Student: What is the target, and where does the binder sit?

Tutor: It is a DUF4325 domain-containing protein from Pseudomonadota. The binder, an antibody Fv, covers acidic and aromatic loops, a neighbouring helical face and a strand edge. All structures and binding effects here are model predictions, not experimental findings.

Student: Here is the target sequence: MNSQQPKDKQLSVADDFSPFPAGRFHDDGEFNGTRFREDFLVPALQALEPAGHLIVTFEGVAGLGSSFLDEAFGGLVRVDGYSKERLDECLEISAGADHELDDFVELALRYIQRAAEG

And the starting Fv: VH: EVQLLESGGGVVQPGGSLRLSCAASGFVFFLIDMNWVRQAPGRGLEWVSAISHDGSSTYYADSVKGRFTISRDNSKNTLYLQMNSLRAEDTAVYYCAKGRGKDEDGELGIKFKYWGQGTLVTVSS VL: DIVMTQSPLSLPVTPGEPASISCRSSQSLLASNGYNYLDWYLQKPGQSPQLLIYLAFVRASGVPDRFSGSGSGTDFTLKISRVEAEDVGVYYCMQGIQSLPTFGQGTRLEIK

This is the structural model for those sequences.
Amino acid sequence: MNSQQPKDKQLSVADDFSPFPAGRFHDDGEFNGTRFREDFLVPALQALEPAGHLIVTFEGVAGLGSSFLDEAFGGLVRVDGYSKERLDECLEISAGADHELDDFVELALRYIQRAAEG
Amino acid sequence: EVQLLESGGGVVQPGGSLRLSCAASGFVFFLIDMNWVRQAPGRGLEWVSAISHDGSSTYYADSVKGRFTISRDNSKNTLYLQMNSLRAEDTAVYYCAKGRGKDEDGELGIKFKYWGQGTLVTVSS
Amino acid sequence: DIVMTQSPLSLPVTPGEPASISCRSSQSLLASNGYNYLDWYLQKPGQSPQLLIYLAFVRASGVPDRFSGSGSGTDFTLKISRVEAEDVGVYYCMQGIQSLPTFGQGTRLEIK
């Protein structure tokens, strides 16, 4: 039986990437949604153990634009071919203790859903 | 939750060697630069060494160059510090510290939000 | 190496009063992206260091709002608006702009 601690990994937008993420593509600035998806999110998802979860926390970010969230999370489906069903099994998006960020979590989830709908 | 657990400290004679380990959990280790920071008894903090997320770059404080070797095993989520030719002035608590994510452009800053509890190295005859 | 110089090195305070710690760097910590890579850490007695402030002014999660950071370039300040007993410890500034981070020598805050 696998321990749940070794399976679950946290990825912090604020701590591991930037507290000021913005923009969609590489030309929009250094901390854009494409870079987060390609350099952090996809490699982390690919490295998960069976039944493991990636927990992406927004705690500590100053704000999150819709273009960043759509490219980072909706792009998982549109560009990298993840199904919503697989993401539901292995990806959690969290505001941590910062409930002011709950709306951004919901928006990220909505972009995944919309990307899966076509 | 992010955890860092150092081990391998102890008492050693001058000229001796020790290998420190830092077991990491709760984060995506292979995306993250890792660091060693030390603190001599009653003294301030001193950065010792860093290693990039994939191990391709290593950095050392002048005080330890040529004697210490930082390394990592991403398959075991473990950071190492091989300390050779130890001197009395290397006596300190050694902390493992989590760095920032990978930086392909090389312009990212460094901050240490997560630290281990430290492991004591005493170099004494 | 970038030399980080703190003042004062010892700071006795009365509870409820403000405190201010200065940190000066030998080189600018302002990166081309507009951020100052200056951190403040607190080490309480018997504990590992904890991050208080990063990017000169951003409070880390869980840090009380009585702590604030300011400054740019080479001159930085940490302020505590009303010192409490749990604030006792040694405060360090650190530059993180280069791959070789360096700490200030520390400021010991004590209740007098």

Numbering runs sequentially along each chain, with HC for heavy and LC for light. What's the binding verdict on HC p.Arg100Lys, p.Lys102Arg and p.Lys111Arg together?

Tutor: Favorable: stronger predicted binding, so this becomes the running best. HC position 100 trades a hydrogen bond to the target's Phe17 backbone for packing on Asp16. Position 102 goes from packing on target Asp39 and Phe40 to a backbone hydrogen bond with Arg35. HC Arg111 loses the lysine's salt bridge to target Asp15 but bonds to its backbone, as well as to Ala14's. All three keep their positive charge, and none can be credited alone.

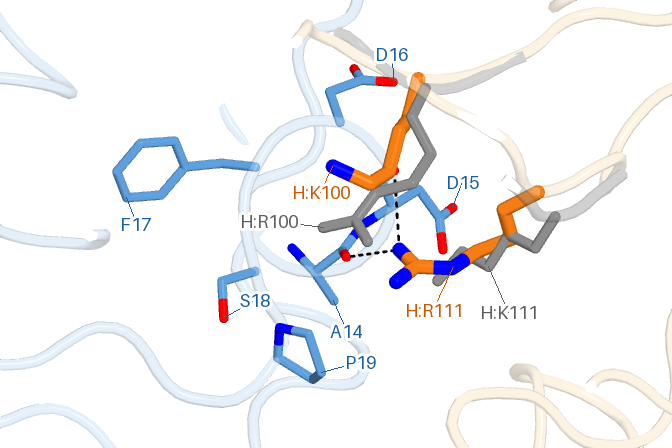
HC p.Lys111Arg and p.Arg100Lys near target Ala14 to Pro19, with old side chains gray, new ones orange and target residues blue. Throughout, dashed lines are the polar contacts of just the one model drawn; only those that persist from model to model count as bonds in the text.

Student: Do HC p.Lys100Arg, p.Asp105Ser and p.Arg111Gln improve or worsen binding?

Tutor: Neither; the prediction is neutral, so the running best stays. HC Gln111 gives up the backbone bonds to target Ala14 and Asp15, but HC Arg100 takes them over, and HC Ser105 bonds to target Glu30. Gains and losses may cancel.

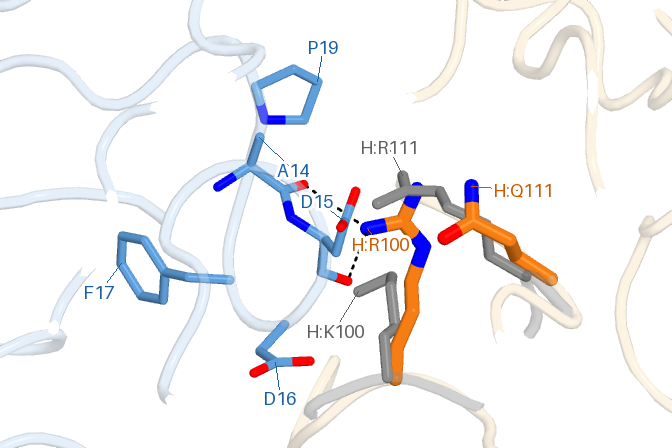
HC p.Lys100Arg and p.Arg111Gln near target Ala14, Asp15 and Asp16.

Student: What's the verdict on HC p.Asp105Ser with LC p.Tyr35Arg?

Tutor: Favorable: predicted binding improves, and both are carried forward. HC Asp105 only grazed target Glu30, whereas serine hydrogen-bonds to it through side chain and backbone. A hydroxyl plausibly suits that acidic neighbour better than another carboxylate. LC Arg35 rests on target Phe20 as tyrosine did, though this trial cannot separate the changes.

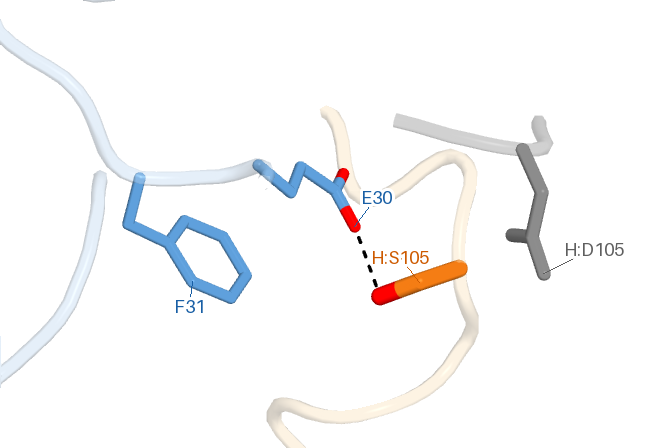
HC p.Asp105Ser beside target Glu30 and Phe31.

Student: What's the binding verdict on HC p.Lys100Arg alone?

Tutor: Indifferent: no real predicted change, so lysine stays. It only brushes target Asp15, while arginine bonds to the target's Phe17 backbone. An extra hydrogen bond need not bring a gain.

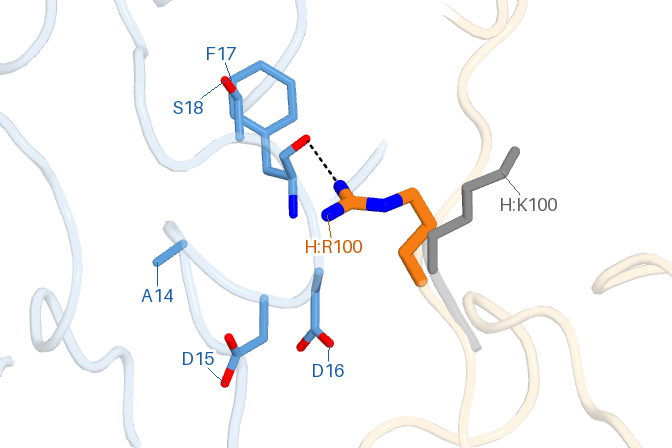
HC p.Lys100Arg near target Ala14 to Ser18.

Student: Do HC p.Arg102Leu and LC p.Arg35Val help or hurt?

Tutor: They worsen predicted binding and are dropped. In the running best, HC Arg102 forms a salt bridge with target Asp39, despite lying near the target's Arg35. Leucine offers only a backbone bond to that arginine, and the short LC valine loses target Phe20. Either loss could matter.

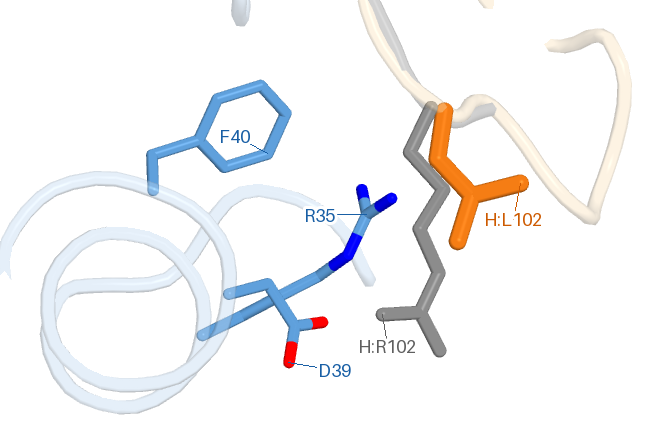
HC p.Arg102Leu near target Arg35, Asp39 and Phe40.

Student: What's the verdict on HC p.Phe27Ile?

Tutor: Unfavorable, with much weaker predicted binding, so phenylalanine stays. Both residues merely skim target Lys9 and Gln10, so direct contacts don't explain it. The ring may support CDR-H1, whose neighbouring HC Gly26 bonds to the target's Gln10 backbone.

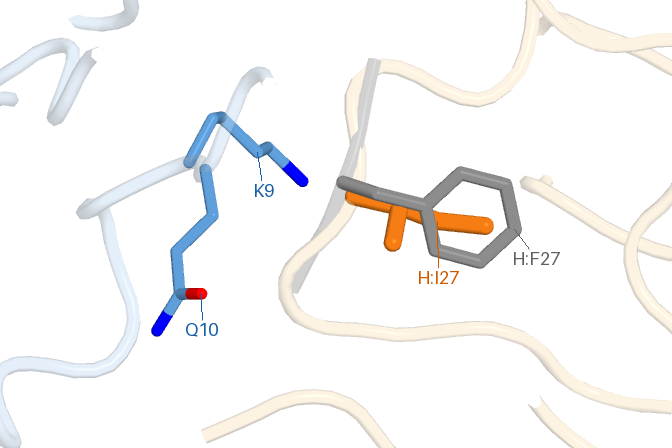
HC p.Phe27Ile beside target Lys9 and Gln10.

Student: What's the binding verdict on HC p.Lys113Asp with LC p.Tyr54Leu?

Tutor: Unfavorable: far weaker in the model, and neither is kept. HC Lys113's salt bridge to target Asp15 gives way to a negative charge beside both Asp15 and Asp16, so repulsion is a likely cause. The LC framework change could contribute, although tyrosine and leucine alike only graze target Pro19.

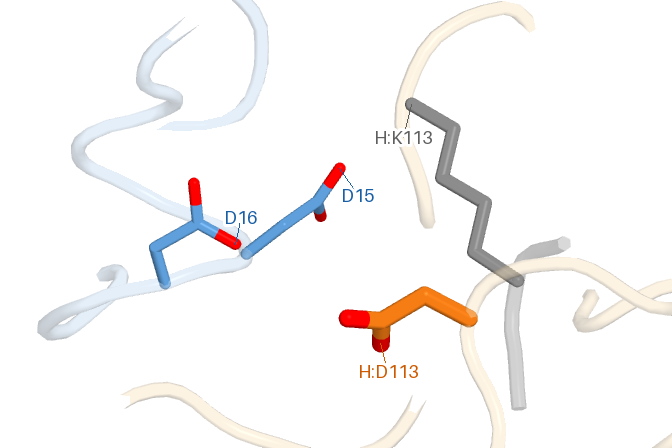
HC p.Lys113Asp facing target Asp15 and Asp16.

Student: Do HC p.Asp33Asn and p.Leu108Val improve or worsen binding?

Tutor: Neither; they look neutral in the model and are left behind. HC position 33 has no steady target contact either way. Valine loses the leucine's packing on target Ser18 and Phe31, which seems dispensable or is offset by new contacts elsewhere.

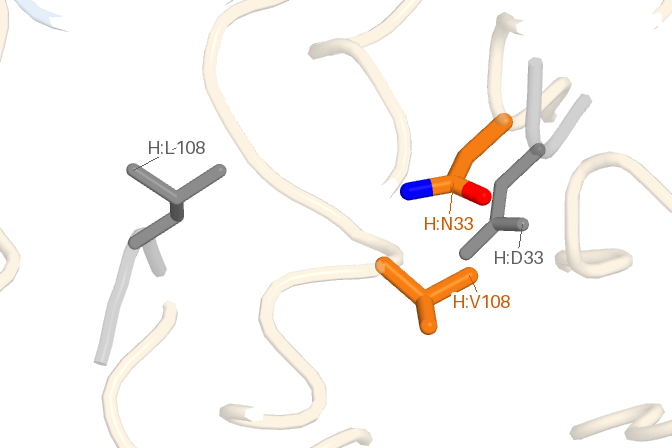
HC p.Leu108Val and p.Asp33Asn, with the old binder laid onto the new pose and no target residue close enough to draw.

Student: What's the verdict on HC p.Phe30Pro with p.Arg102Lys?

Tutor: Unfavorable, with a large predicted loss, so both are discarded. HC Phe30 covers Pro43 and Ala47 on the target's helix, a nonpolar patch that proline leaves bare. HC Lys102 stays positive yet loses the bridge to target Asp39. The damage could come from either.

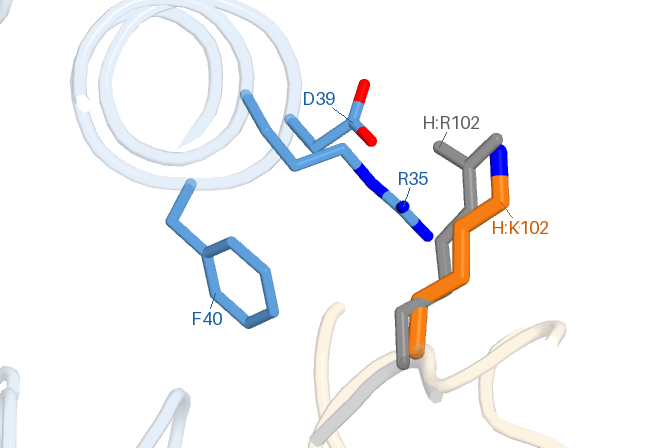
HC p.Arg102Lys near target Arg35, Asp39 and Phe40.

Student: What's the binding verdict on LC p.Pro101Ala?

Tutor: Unfavorable: weaker predicted binding, so proline remains. Neither residue steadily touches the target, but LC Leu55 loses target Phe20 and LC Ser61 its bond to target Glu59. Proline's rigidity in CDR-L3 may help position the binder.

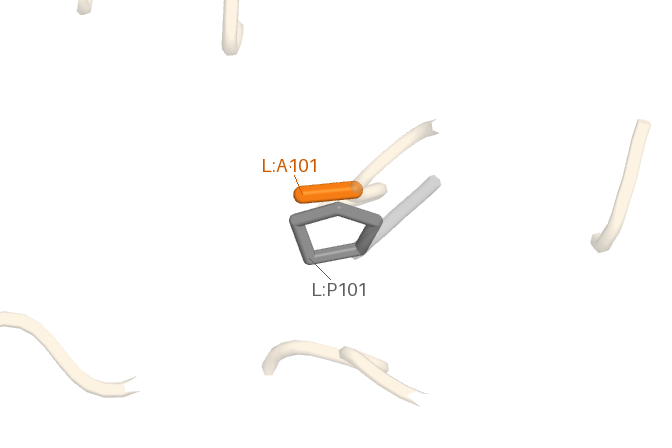
LC p.Pro101Ala, with no target residue close enough to draw.

Student: Can you tell me how HC p.Arg102Ile, p.Ser105Gly and p.Arg111Ser affect binding?

Tutor: They worsen it sharply in the model and are not kept. Isoleucine lies against target Asp39 but cannot pair with its charge. Glycine loses the bonds to target Glu30, and serine loses the arginine's hold on target Ala14 and Asp15. The combined loss of polar contacts is the likely cost.

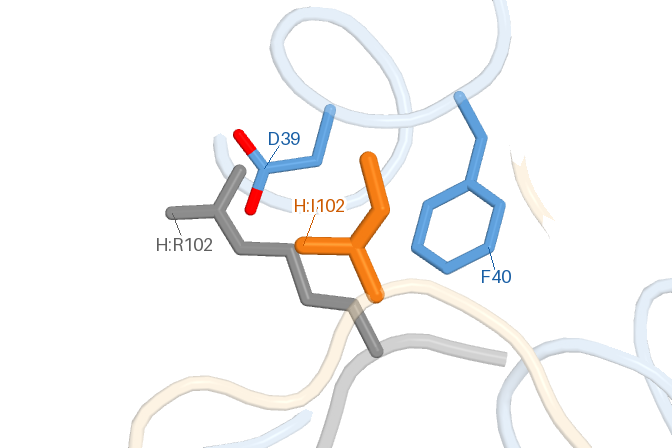
HC p.Arg102Ile beside target Asp39 and Phe40.

Student: What's the verdict on HC p.Asp103Ser with LC p.Asn33Asp and p.Arg35Tyr?

Tutor: Neutral. Predicted binding is about unchanged, as the running best stands. HC Ser103 removes a like charge near target Glu30, but nearby backbone bonds to that glutamate also disappear. LC position 33 stays off the target, and LC Tyr35 rests on target Phe20 just as arginine does.

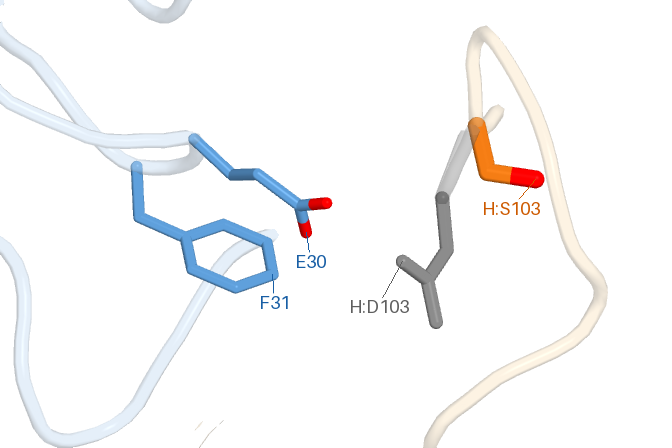
HC p.Asp103Ser near target Glu30 and Phe31.

Student: What's the binding verdict on HC p.Lys98Tyr with LC p.Tyr54Leu?

Tutor: Unfavorable: much weaker predicted binding, so both go. Tyrosine cannot replace HC Lys98's salt bridge to target Asp16, and HC Gly101 loses its backbone bond there too. LC Leu54 drifts off target Pro19. That leucine also featured in the large loss with HC Asp113, so the lysines cannot take all the blame with certainty.

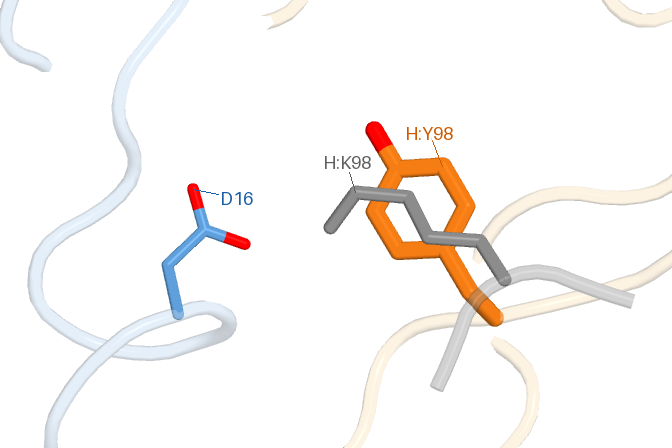
HC p.Lys98Tyr beside target Asp16.

Student: Do HC p.Arg102Pro and p.Ser105Asn improve or worsen binding?

Tutor: They worsen it greatly, by prediction, and are dropped. The contacts with target Asp39 and Glu30 vanish, along with HC Gly101's bond to target Asp16. Proline lacks a backbone NH and restricts the chain, so it may distort CDR-H3.

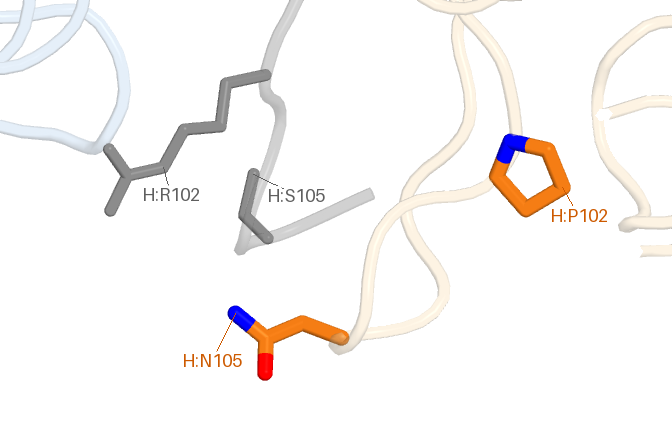
HC p.Arg102Pro and p.Ser105Asn, with the old binder laid onto the new pose and no target residue close enough to draw.

Student: What's the verdict on HC p.Ser52Asn?

Tutor: Neutral in the model, so serine stays. This CDR-H2 position makes no steady target contact with either residue.

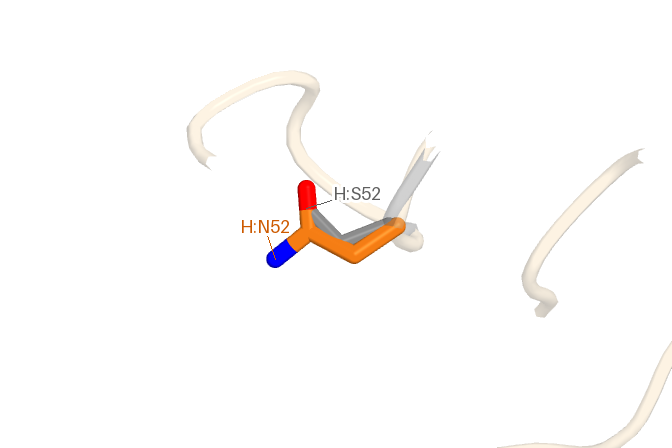
HC p.Ser52Asn, with no target residue close enough to draw.

Student: What's the binding verdict on LC p.Tyr37Gln?

Tutor: Favorable: stronger predicted binding, and it joins the running best. Neither residue steadily contacts the target, but LC Tyr54 now settles onto target Pro19. The effect is presumably indirect, perhaps through how the loops fit together.

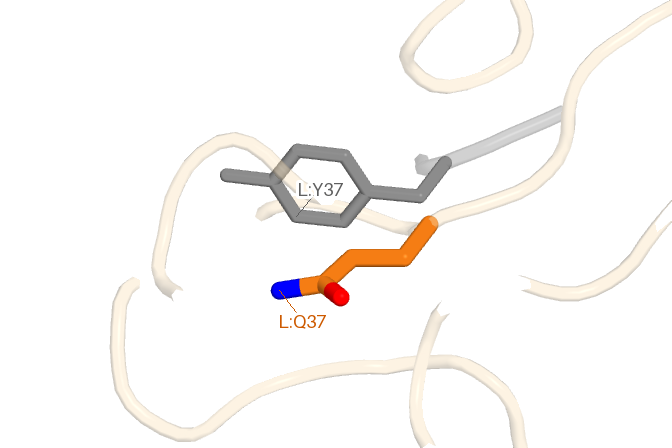
LC p.Tyr37Gln, with no target residue close enough to draw.

Student: Which design is best overall?

Tutor: That one, predicted to bind far better than the start. It carries HC p.Arg100Lys, p.Lys102Arg, p.Asp105Ser and p.Lys111Arg, plus LC p.Tyr35Arg and p.Tyr37Gln.

Its sequence is: VH: EVQLLESGGGVVQPGGSLRLSCAASGFVFFLIDMNWVRQAPGRGLEWVSAISHDGSSTYYADSVKGRFTISRDNSKNTLYLQMNSLRAEDTAVYYCAKGKGRDESGELGIRFKYWGQGTLVTVSS VL: DIVMTQSPLSLPVTPGEPASISCRSSQSLLASNGRNQLDWYLQKPGQSPQLLIYLAFVRASGVPDRFSGSGSGTDFTLKISRVEAEDVGVYYCMQGIQSLPTFGQGTRLEIK

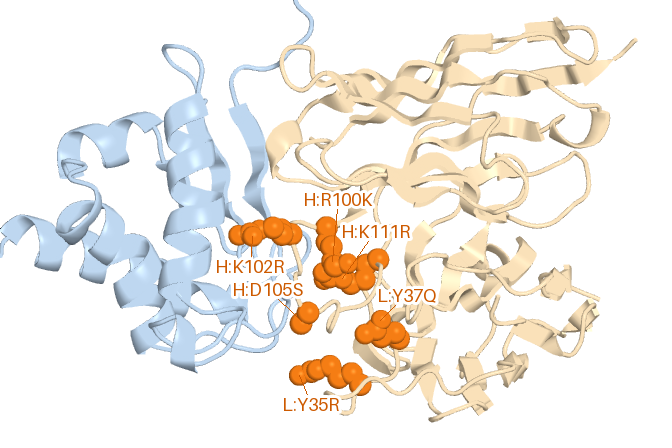
The whole final complex, with the target pale blue, the binder pale orange and side chains that differ from the start as orange spheres.

Student: So what does this target want from a binder?

Tutor: The predictions favor positive side chains facing its acidic residues: HC Lys98 at Asp16, HC Lys113 and Arg111 around Asp15, and HC Arg102 at Asp39. Target Glu30 seems to suit a small hydrogen-bonding partner, HC Ser105. The nonpolar patches take large side chains: HC Phe30 on Pro43 and Ala47, LC Tyr54 on Pro19, and arginine or tyrosine at LC position 35 on Phe20. Much of this evidence comes from combined changes.

Single changes favor HC Phe27, LC Pro101 and LC Gln37, despite their having little or no target contact. The predictions argue against negative charge beside target Asp15 and Asp16, stripping CDR-H3 of its polar contacts, and proline at HC position 30 or 102.